A partly hydrophobic helix, running into a loop and a strand with charged residues at either side, poses a mixed chemical problem. A binder has to cover the greasy side chains while finding partners for the polar groups that it shuts away from water. The site here belongs to the bacterial UPF0102 protein SAMN02910414_00656, and the binder is a 124-residue nanobody.

Target sequence: MKYNINKRNNKYNKRKVGQEREKQAAVFLEKNGYHIITFNYRNRIGEIDIIARDKESIVFVEVKYRSSARYGWPEEAVDYKKQKNIIAVANYFIMSNNLVDVPMRFDVVSILNNKIEHIQNAFGV

Starting nanobody: EVQLVESGGGVVQPGGSLRLSCAASGFTFDDYFMYWYRQAAGIERELIASINDDDTAYYVDSVKGRFTISRDNSENTMYLQMNSLRAEDTGLYYCAAKDAYSISPSGRFTPDYWGQGTLVTVSS

Predicted complex (target, then binder):
Amino acid sequence: MKYNINKRNNKYNKRKVGQEREKQAAVFLEKNGYHIITFNYRNRIGEIDIIARDKESIVFVEVKYRSSARYGWPEEAVDYKKQKNIIAVANYFIMSNNLVDVPMRFDVVSILNNKIEHIQNAFGV
Amino acid sequence: EVQLVESGGGVVQPGGSLRLSCAASGFTFDDYFMYWYRQAAGIERELIASINDDDTAYYVDSVKGRFTISRDNSENTMYLQMNSLRAEDTGLYYCAAKDAYSISPSGRFTPDYWGQGTLVTVSS
């Protein structure tokens, strides 16, 4: 399937930086046995940075580039409203792919300089 | 407390039509995805159609173009209009519901609630 690629110049260079962080997280996940399904899955409600498979489970991943000056709780990395939106987008992904009765979870991958912290089951039920 | 009650099943000739209803109570209907499953004799229950909280619908290939799922949030009711019915559509039809904004306690994507089913028989 071919995507619509609309080239915009540097006004949205934040996409390029975000894509590099997402690629870094994906490399980490692949090294840990995950299979990457897609990046930047989005609908009218929001966006999921990475969707991956860990064995039988579908894993929805939020990637955060964490500043060393802000040491918060794991739940501070994804606020409640964003969590609800990510859950809704994930449920749409499952429905759109006719995947019912599948194990799923929501992870956070935090990147601070060269360190990666992978928080499994960071939010959800 | 939570109830999903299907109705509208019956016996119909091939090529005929039926409309199923699912009346819901005991939860905030607007926040739920709704589903129709069917189960033929000797076969596992299968998803056939779903409708999200904003009326976006999904169908499996075997019913696409013949069945239409809809919902009326003011009446807490979901419908399945079944046209051009075939013998292989015979089965027990279940309504199911899933909170769009949560994950089930099992950590699996599965419906939270199920109805008892309504029987559809397509025979000549």
């Amino acid at each position: 399937m071919k995507y619509n690629i609309n080239k915009r110049n540097n006004k949205y260079n934040k996409r390029k930086v975000g894509q590099e962080r997402e690629k870094q997280a994906a490399v980490f996940l692949e090294k840990n046995g995950y299979h990457i399904i897609t990046f930047n899955y989005r609908n009218r409600i929001g966006e999921i940075d990475i969707i991956a498979r860990d064995k039988e489970s579908i894993v929805f991943v939020e990637v955060k580039y964490r500043s060393s000056a802000r040491y918060g709780w794991p739940e501070e990395a994804v606020d409640y409203k964003k969590q609800k939106n990510i859950i809704a987008v994930a449920n749409y992904f499952i429905m759109s792919n006719n995947l019912v009765d599948v194990p799923m979870r929501f992870d956070v991958v935090s990147i601070l300089n060269n360190k990666i912290e992978h928080i499994q089951n960071a939010f959800g039920v | 407390e939570v109830q999903l009650v299907e109705s509208g099943g019956g016996v119909v000739q091939p090529g005929g039509s039926l409309r199923l209803s699912c009346a819901a109570s005991g939860f905030t209907f607007d926040d739920y995805f709704m589903y129709w499953y069917r189960q033929a004799a000797g076969i596992e229950r299968e998803l056939i159609a779903s409708i999200n909280d904003d009326d976006t619908a999904y169908y499996v290939d075997s019913v696409k173009g013949r069945f239409t799922i809809s919902r009326d949030n003011s009446e807490n009711t979901m419908y399945l209009q079944m046209n051009s019915l075939r013998a292989e559509d015979t089965g027990l039809y279940y309504c199911a519901a899933k909170d769009a904004y949560s994950i089930s306690p099992s950590g699996r994507f599965t419906p939270d609630y199920w109805g008892q089913g309504t029987l559809v028989t397509v025979s000549s």

All structures and binding outcomes below are computed predictions, not measurements. Residues are numbered sequentially along each chain, without an antibody numbering scheme. Each design makes an edit to the reference, the highest-ranked sequence up to that point. The first reference is the starting nanobody, which the model cannot place on the target with confidence.

The first design makes F33→Y in CDR1, and the predicted binding call is a gain. The nanobody now takes up a defined position, with its Y33 against N91 and M95 of the target helix. Tyrosine keeps the aromatic ring and adds a hydroxyl, which plausibly suits a surface where an amide lies beside a methionine. With no reliable starting pose to compare, that reason remains an inference. This design becomes the reference.

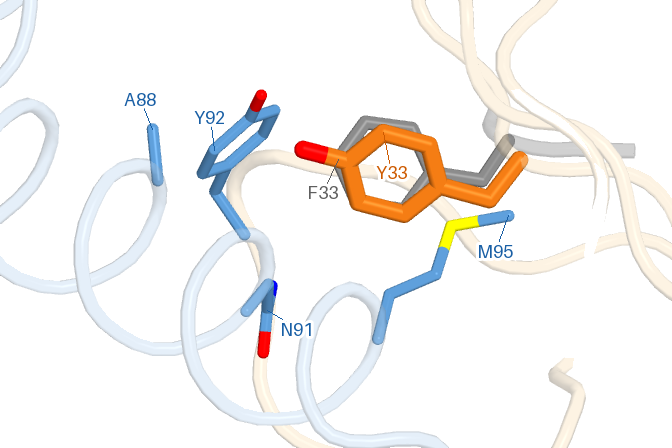
F33→Y beside target A88, N91, Y92 and M95, with the old side chain in gray, the new one in orange and target residues in blue. Throughout, dashed lines are the polar contacts of just the one model drawn; the text counts only contacts that most of the models share.

If D54→R is introduced in CDR2, the computed verdict is essentially no change. The aspartate only grazes target Y92, while the arginine comes close to the like charge of target R44. That pairing might be expected to repel, but flexible side chains at the edge of an interface can often accommodate it. The reference keeps D54.

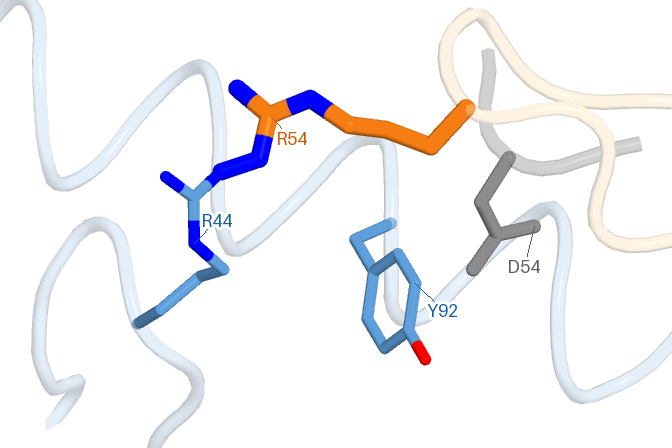
D54→R with target R44 and Y92.

It seems from the prediction that I51→L, also in CDR2, is of little consequence for binding. Isoleucine brushes target M95, and leucine has no consistent contact with the target. Binder T110 also loses its contact with target D101. Neither interaction appears to carry much weight, and I51 stays.

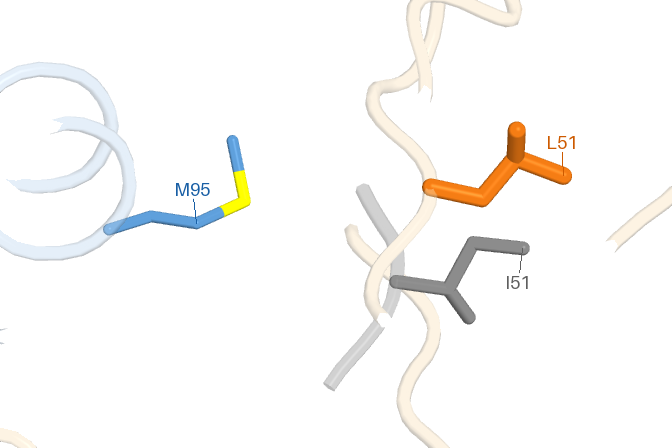
I51→L with target M95.

In the calculation, the neighboring CDR2 edit S50→V appears to compromise binding. Serine makes only light contact with target M95, yet with valine the model loses its confidence in the complex. A branched side chain may be too bulky here, or the serine hydroxyl may matter to the local structure. The edit is dropped.

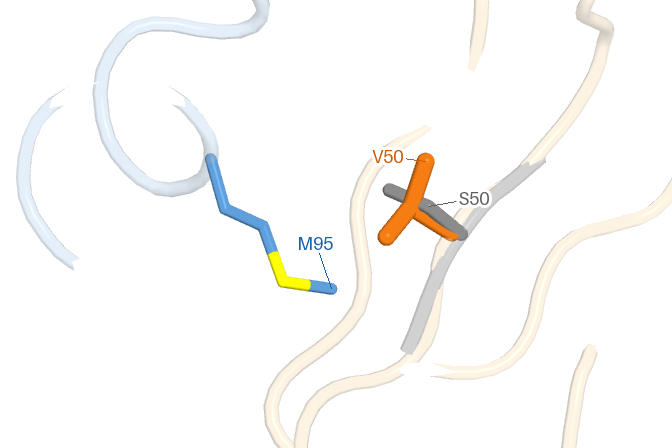
S50→V, laid onto the reference pose, with target M95.

Per the model, binding after R108→Y in CDR3 moves downward. In the reference, R108 forms a salt bridge with target D101, hydrogen-bonds to that residue's backbone, and lies against both it and target P103. The tyrosine variant has no dependable placement. A ring could offer packing but cannot supply the positive charge, a likely reason for the loss. R108 is retained.

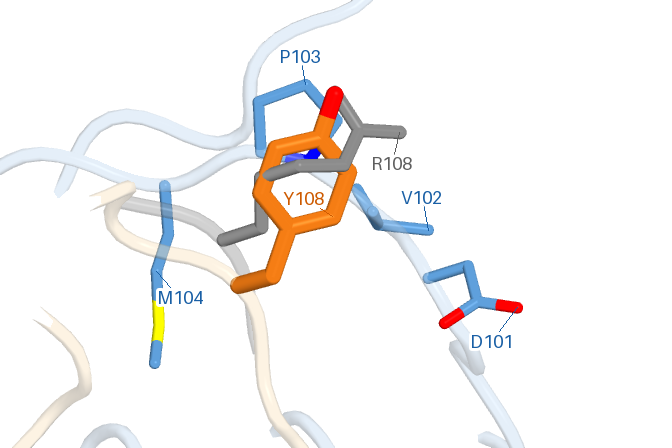
R108→Y with target D101, V102, P103 and M104.

The A100→G variant in CDR3, set against the reference, is predicted to be a weaker binder. Binder A100 hydrogen-bonds to target N91 through its backbone, and glycine could in principle do the same, but the binding mode becomes uncertain. Removing the methyl group gives the backbone more freedom, which may leave the loop less well arranged for that bond. Alanine stays.

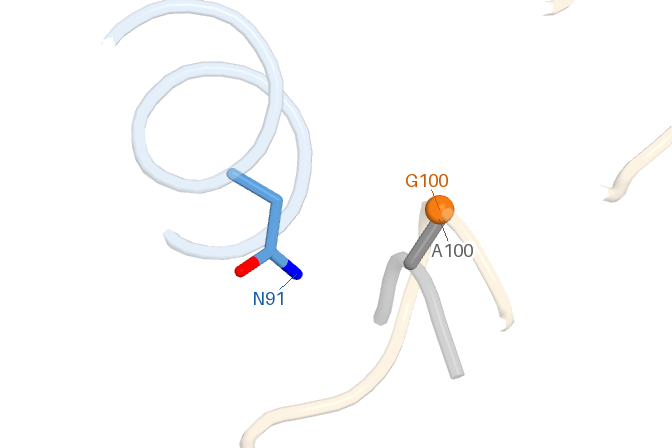
A100→G with target N91.

The computed binding call for Y33→D in CDR1 is a loss. The ring that rests against target N91 and M95 is gone, and the nanobody no longer has a clear position. Aspartate is short, charged and costly to bury beside methionine. Taken with the phenylalanine of the start, this suggests that the position is best served by a ring and a polar tip together. Y33 is kept.

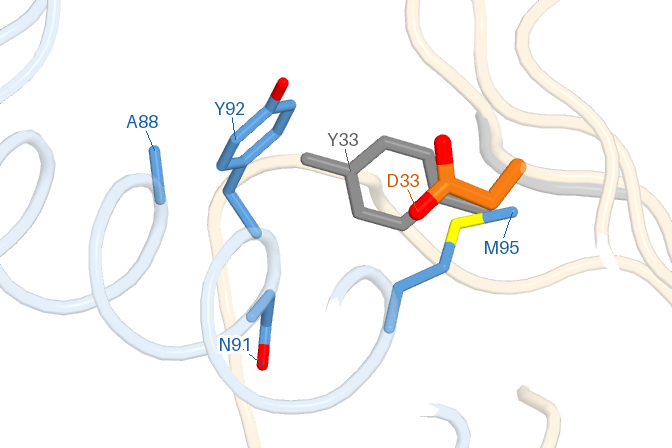
Y33→D, laid onto the reference pose, with target A88, N91, Y92 and M95.

If S50→E is introduced in CDR2, the predicted verdict for binding is impairment. A long, charged side chain replaces the small serine next to target M95, and no reliable complex emerges. Valine and glutamate differ greatly in chemistry but are both larger than serine, so limited room is the simplest reading of the two results. The reference is unchanged.

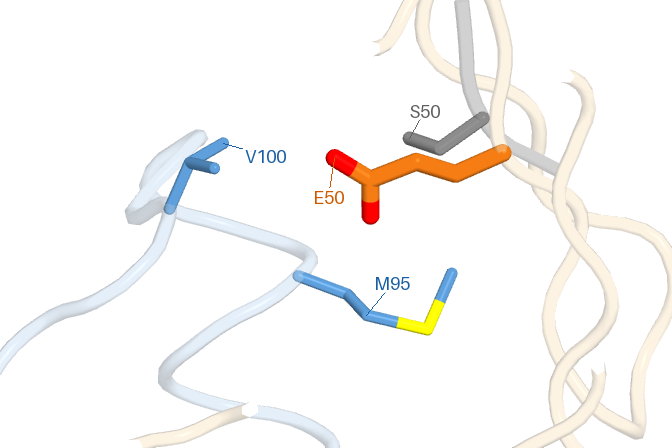
S50→E with target M95 and V100.

It seems that Y101→L, placed in CDR3 of the reference, is strongly unfavorable to modelled binding. Binder Y101 lies against K84 and A88 of the target helix, and its backbone hydrogen-bonds to K84. With leucine, the model cannot settle on a pose. Hydrophobicity alone appears insufficient, perhaps because a broad, flat ring covers the lysine's carbon chain and the small alanine better than a branched group does. Tyrosine remains.

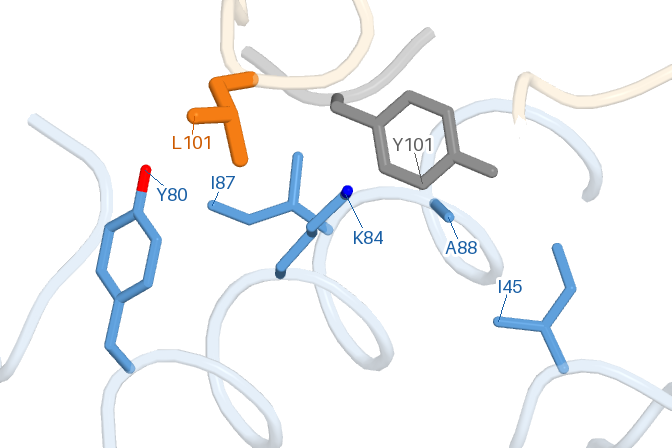
Y101→L with target I45, Y80, K84, I87 and A88.

As computed, F109→Y in CDR3 appears to boost binding greatly. The residue's own contacts are the same before and after: either ring sits against target N91, I94 and M104, while the backbone pairs with that of target D101 and V102. The differences arise elsewhere. Binder framework residue L47 now meets target N98, binder Y58 hydrogen-bonds to target Y92, and the backbone of binder Y59 bonds to N98. The hydroxyl may favor a slightly different seating of the whole nanobody, though the local contacts do not explain so large a gain. This design becomes the reference, carrying F33→Y + F109→Y.

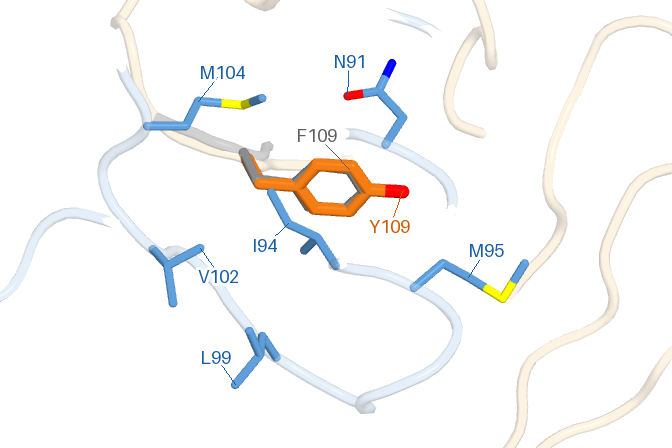
F109→Y with target N91, I94, M95, L99, V102 and M104.

Per the model, binding after Y109→M moves sharply downward. Tyrosine spans target N91, I94 and M104, bridging helix and strand, whereas the methionine variant cannot be placed with any assurance. Methionine is hydrophobic but slender and flexible, and probably cannot fill this space as a rigid ring does. The reference keeps Y109.

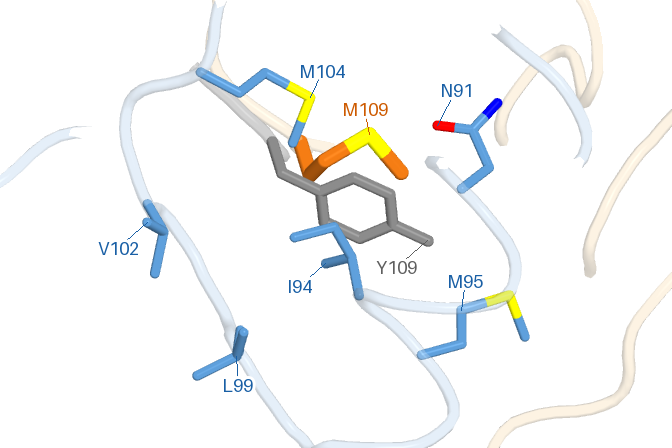
Y109→M with target N91, I94, M95, L99, V102 and M104.

The Y35→R variant in CDR1, set against the reference, is a stronger binder in the prediction. Arginine preserves the tyrosine's contact with target M95 and adds a hydrogen bond to the backbone of target L99. Its chemistry seems suited to both jobs, with a carbon stem for the methionine and a guanidinium tip for a backbone carbonyl.

The surroundings shift too. Binder Y33 gains a hydrogen bond to the backbone of target A88, binder N52 moves from target M95 to Y92, and binder D53 forms a salt bridge with target R44. Binder Y58 gives up its bond to target Y92, and binder T110 its contact with target D101. The gain may reflect this whole rearrangement. The reference now carries F33→Y + Y35→R + F109→Y.

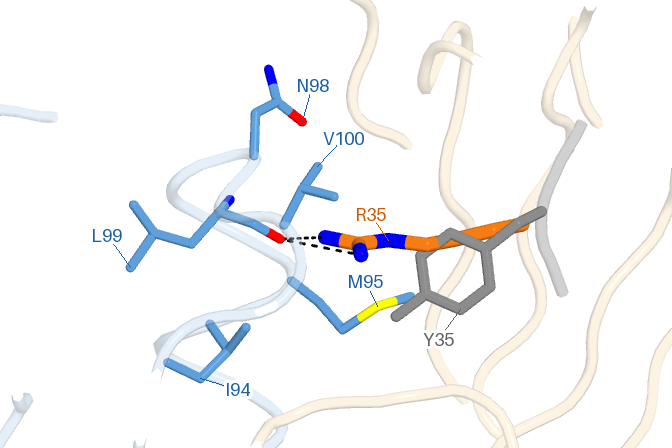
Y35→R with target I94, M95, N98, L99 and V100.

The predicted binding call for Y109→I in CDR3 is a large loss. In the current reference, the tyrosine touches target N91, I94, M95 and M104. Isoleucine keeps I94 and M104 and still pairs its backbone with the target loop, but no longer reaches N91 or M95. Binder Y101 also loses its backbone bond to target K84, and binder D54 trades its bond to target Y92 for a salt bridge with target R44. New contacts from binder Y58 to target Y92 and binder I103 to target M104 do not compensate. As with methionine, the ring's breadth seems to be what is missing, and the edit is dropped.

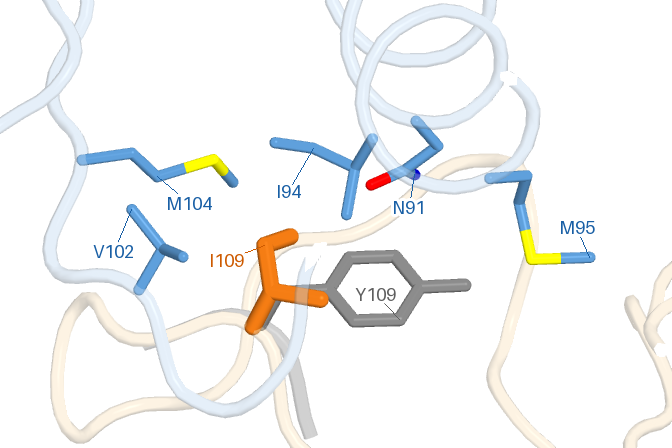
Y109→I with target N91, I94, M95, V102 and M104.

If D54→E is introduced in CDR2, binding is expected to be impaired. In this reference, the aspartate rests against target Y92 and hydrogen-bonds to it. Glutamate, one carbon longer, instead contacts target R44 and forms a salt bridge. Binder R35 and Y109 both lose contact with target M95, although binder N52 picks it up and binder Y58 bonds to target Y92. Since arginine here is roughly neutral in the earlier background, charge pairing with R44 does not seem decisive. The fit around Y92 and M95 may matter more, and D54 stays.

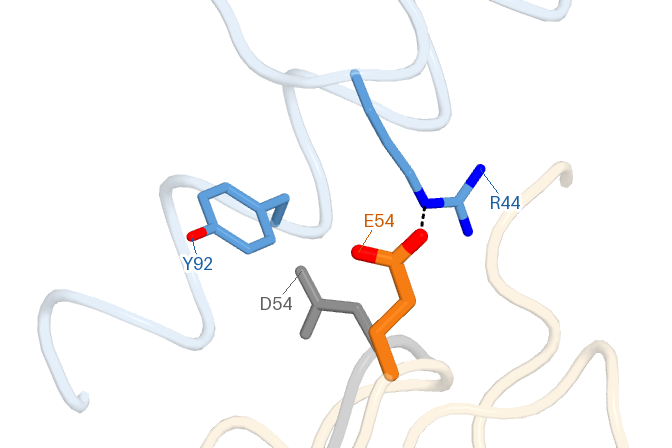
D54→E with target R44 and Y92.

It seems that S102→Y in CDR3 is highly unfavorable to predicted binding. The serine's backbone hydrogen-bonds to target N91, whereas tyrosine loses that bond and only skims target I87 and N91. Binder I103 gains a contact with target M104, but this is not enough. The bulky ring probably keeps the loop backbone from lying close to the helix. S102 is retained.

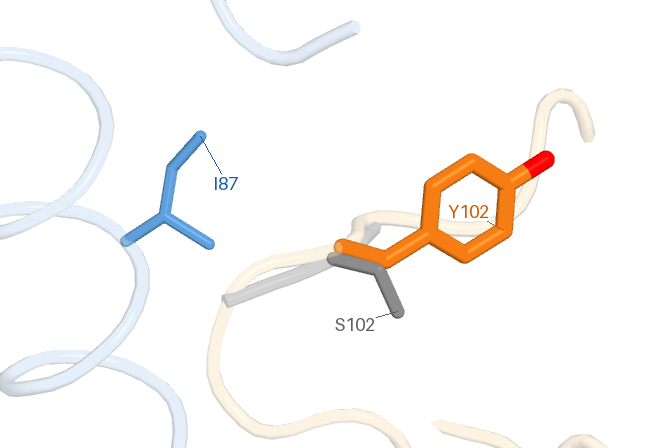
S102→Y with target I87.

In the model, Y101→R in CDR3 appears to compromise binding. Tyrosine now lies against target I45, K84 and A88, with its backbone bonded to K84. Arginine makes only glancing contacts with target I45, N85, I87, A88 and N91. Binder Y33 loses its bond to target A88, binder N52 its contact with target Y92, and binder D54 exchanges its bond to Y92 for a salt bridge with target R44. Like leucine, arginine seems a poor substitute for the aromatic surface, and the edit is not kept.

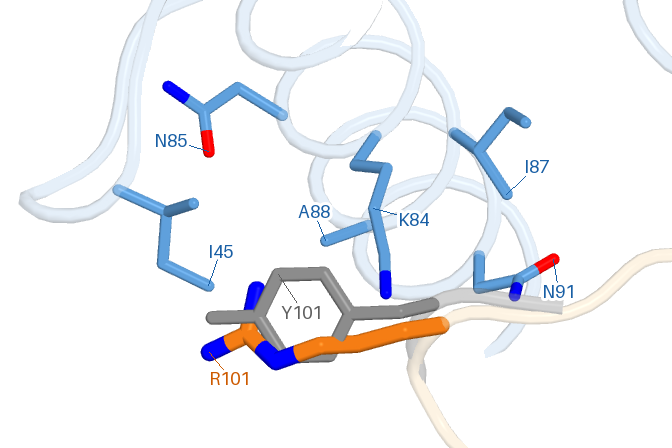
Y101→R with target I45, K84, N85, I87, A88 and N91.

The best design overall is F33→Y + Y35→R + F109→Y. It has a confidently modelled interface and is predicted to bind far better than the start.

Final nanobody: EVQLVESGGGVVQPGGSLRLSCAASGFTFDDYYMRWYRQAAGIERELIASINDDDTAYYVDSVKGRFTISRDNSENTMYLQMNSLRAEDTGLYYCAAKDAYSISPSGRYTPDYWGQGTLVTVSS

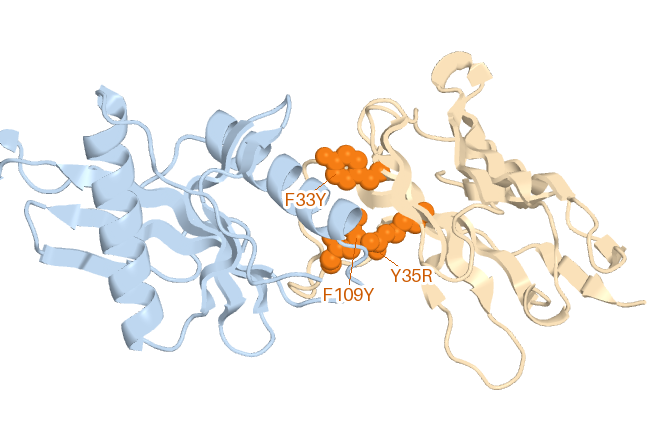
The final complex, with the target in pale blue, the nanobody in pale orange and the side chains that differ from the start as orange spheres.

Against this target, the predictions favor a binder that lays tyrosines along the helix: Y101 over target K84 and A88, Y33 over target N91, Y92 and M95, and Y109 between the helix and target M104. Tyrosine outranks phenylalanine at both 33 and 109, and every nonaromatic replacement tried at these three positions fares worse. At the target loop they favor arginines, with binder R35 reaching the backbone of target L99 and binder R108 pairing with target D101.

They also favor compact residues between these anchors. Binder A100 and S102 offer their backbones to target N91, binder S50 fits beside target M95, and binder D54 bonds to target Y92. The changes to avoid are added bulk at 50 or 102, glycine at 100, loss of the arginine at 108, and lengthening D54 to glutamate, whose extra salt bridge comes with weaker predicted binding.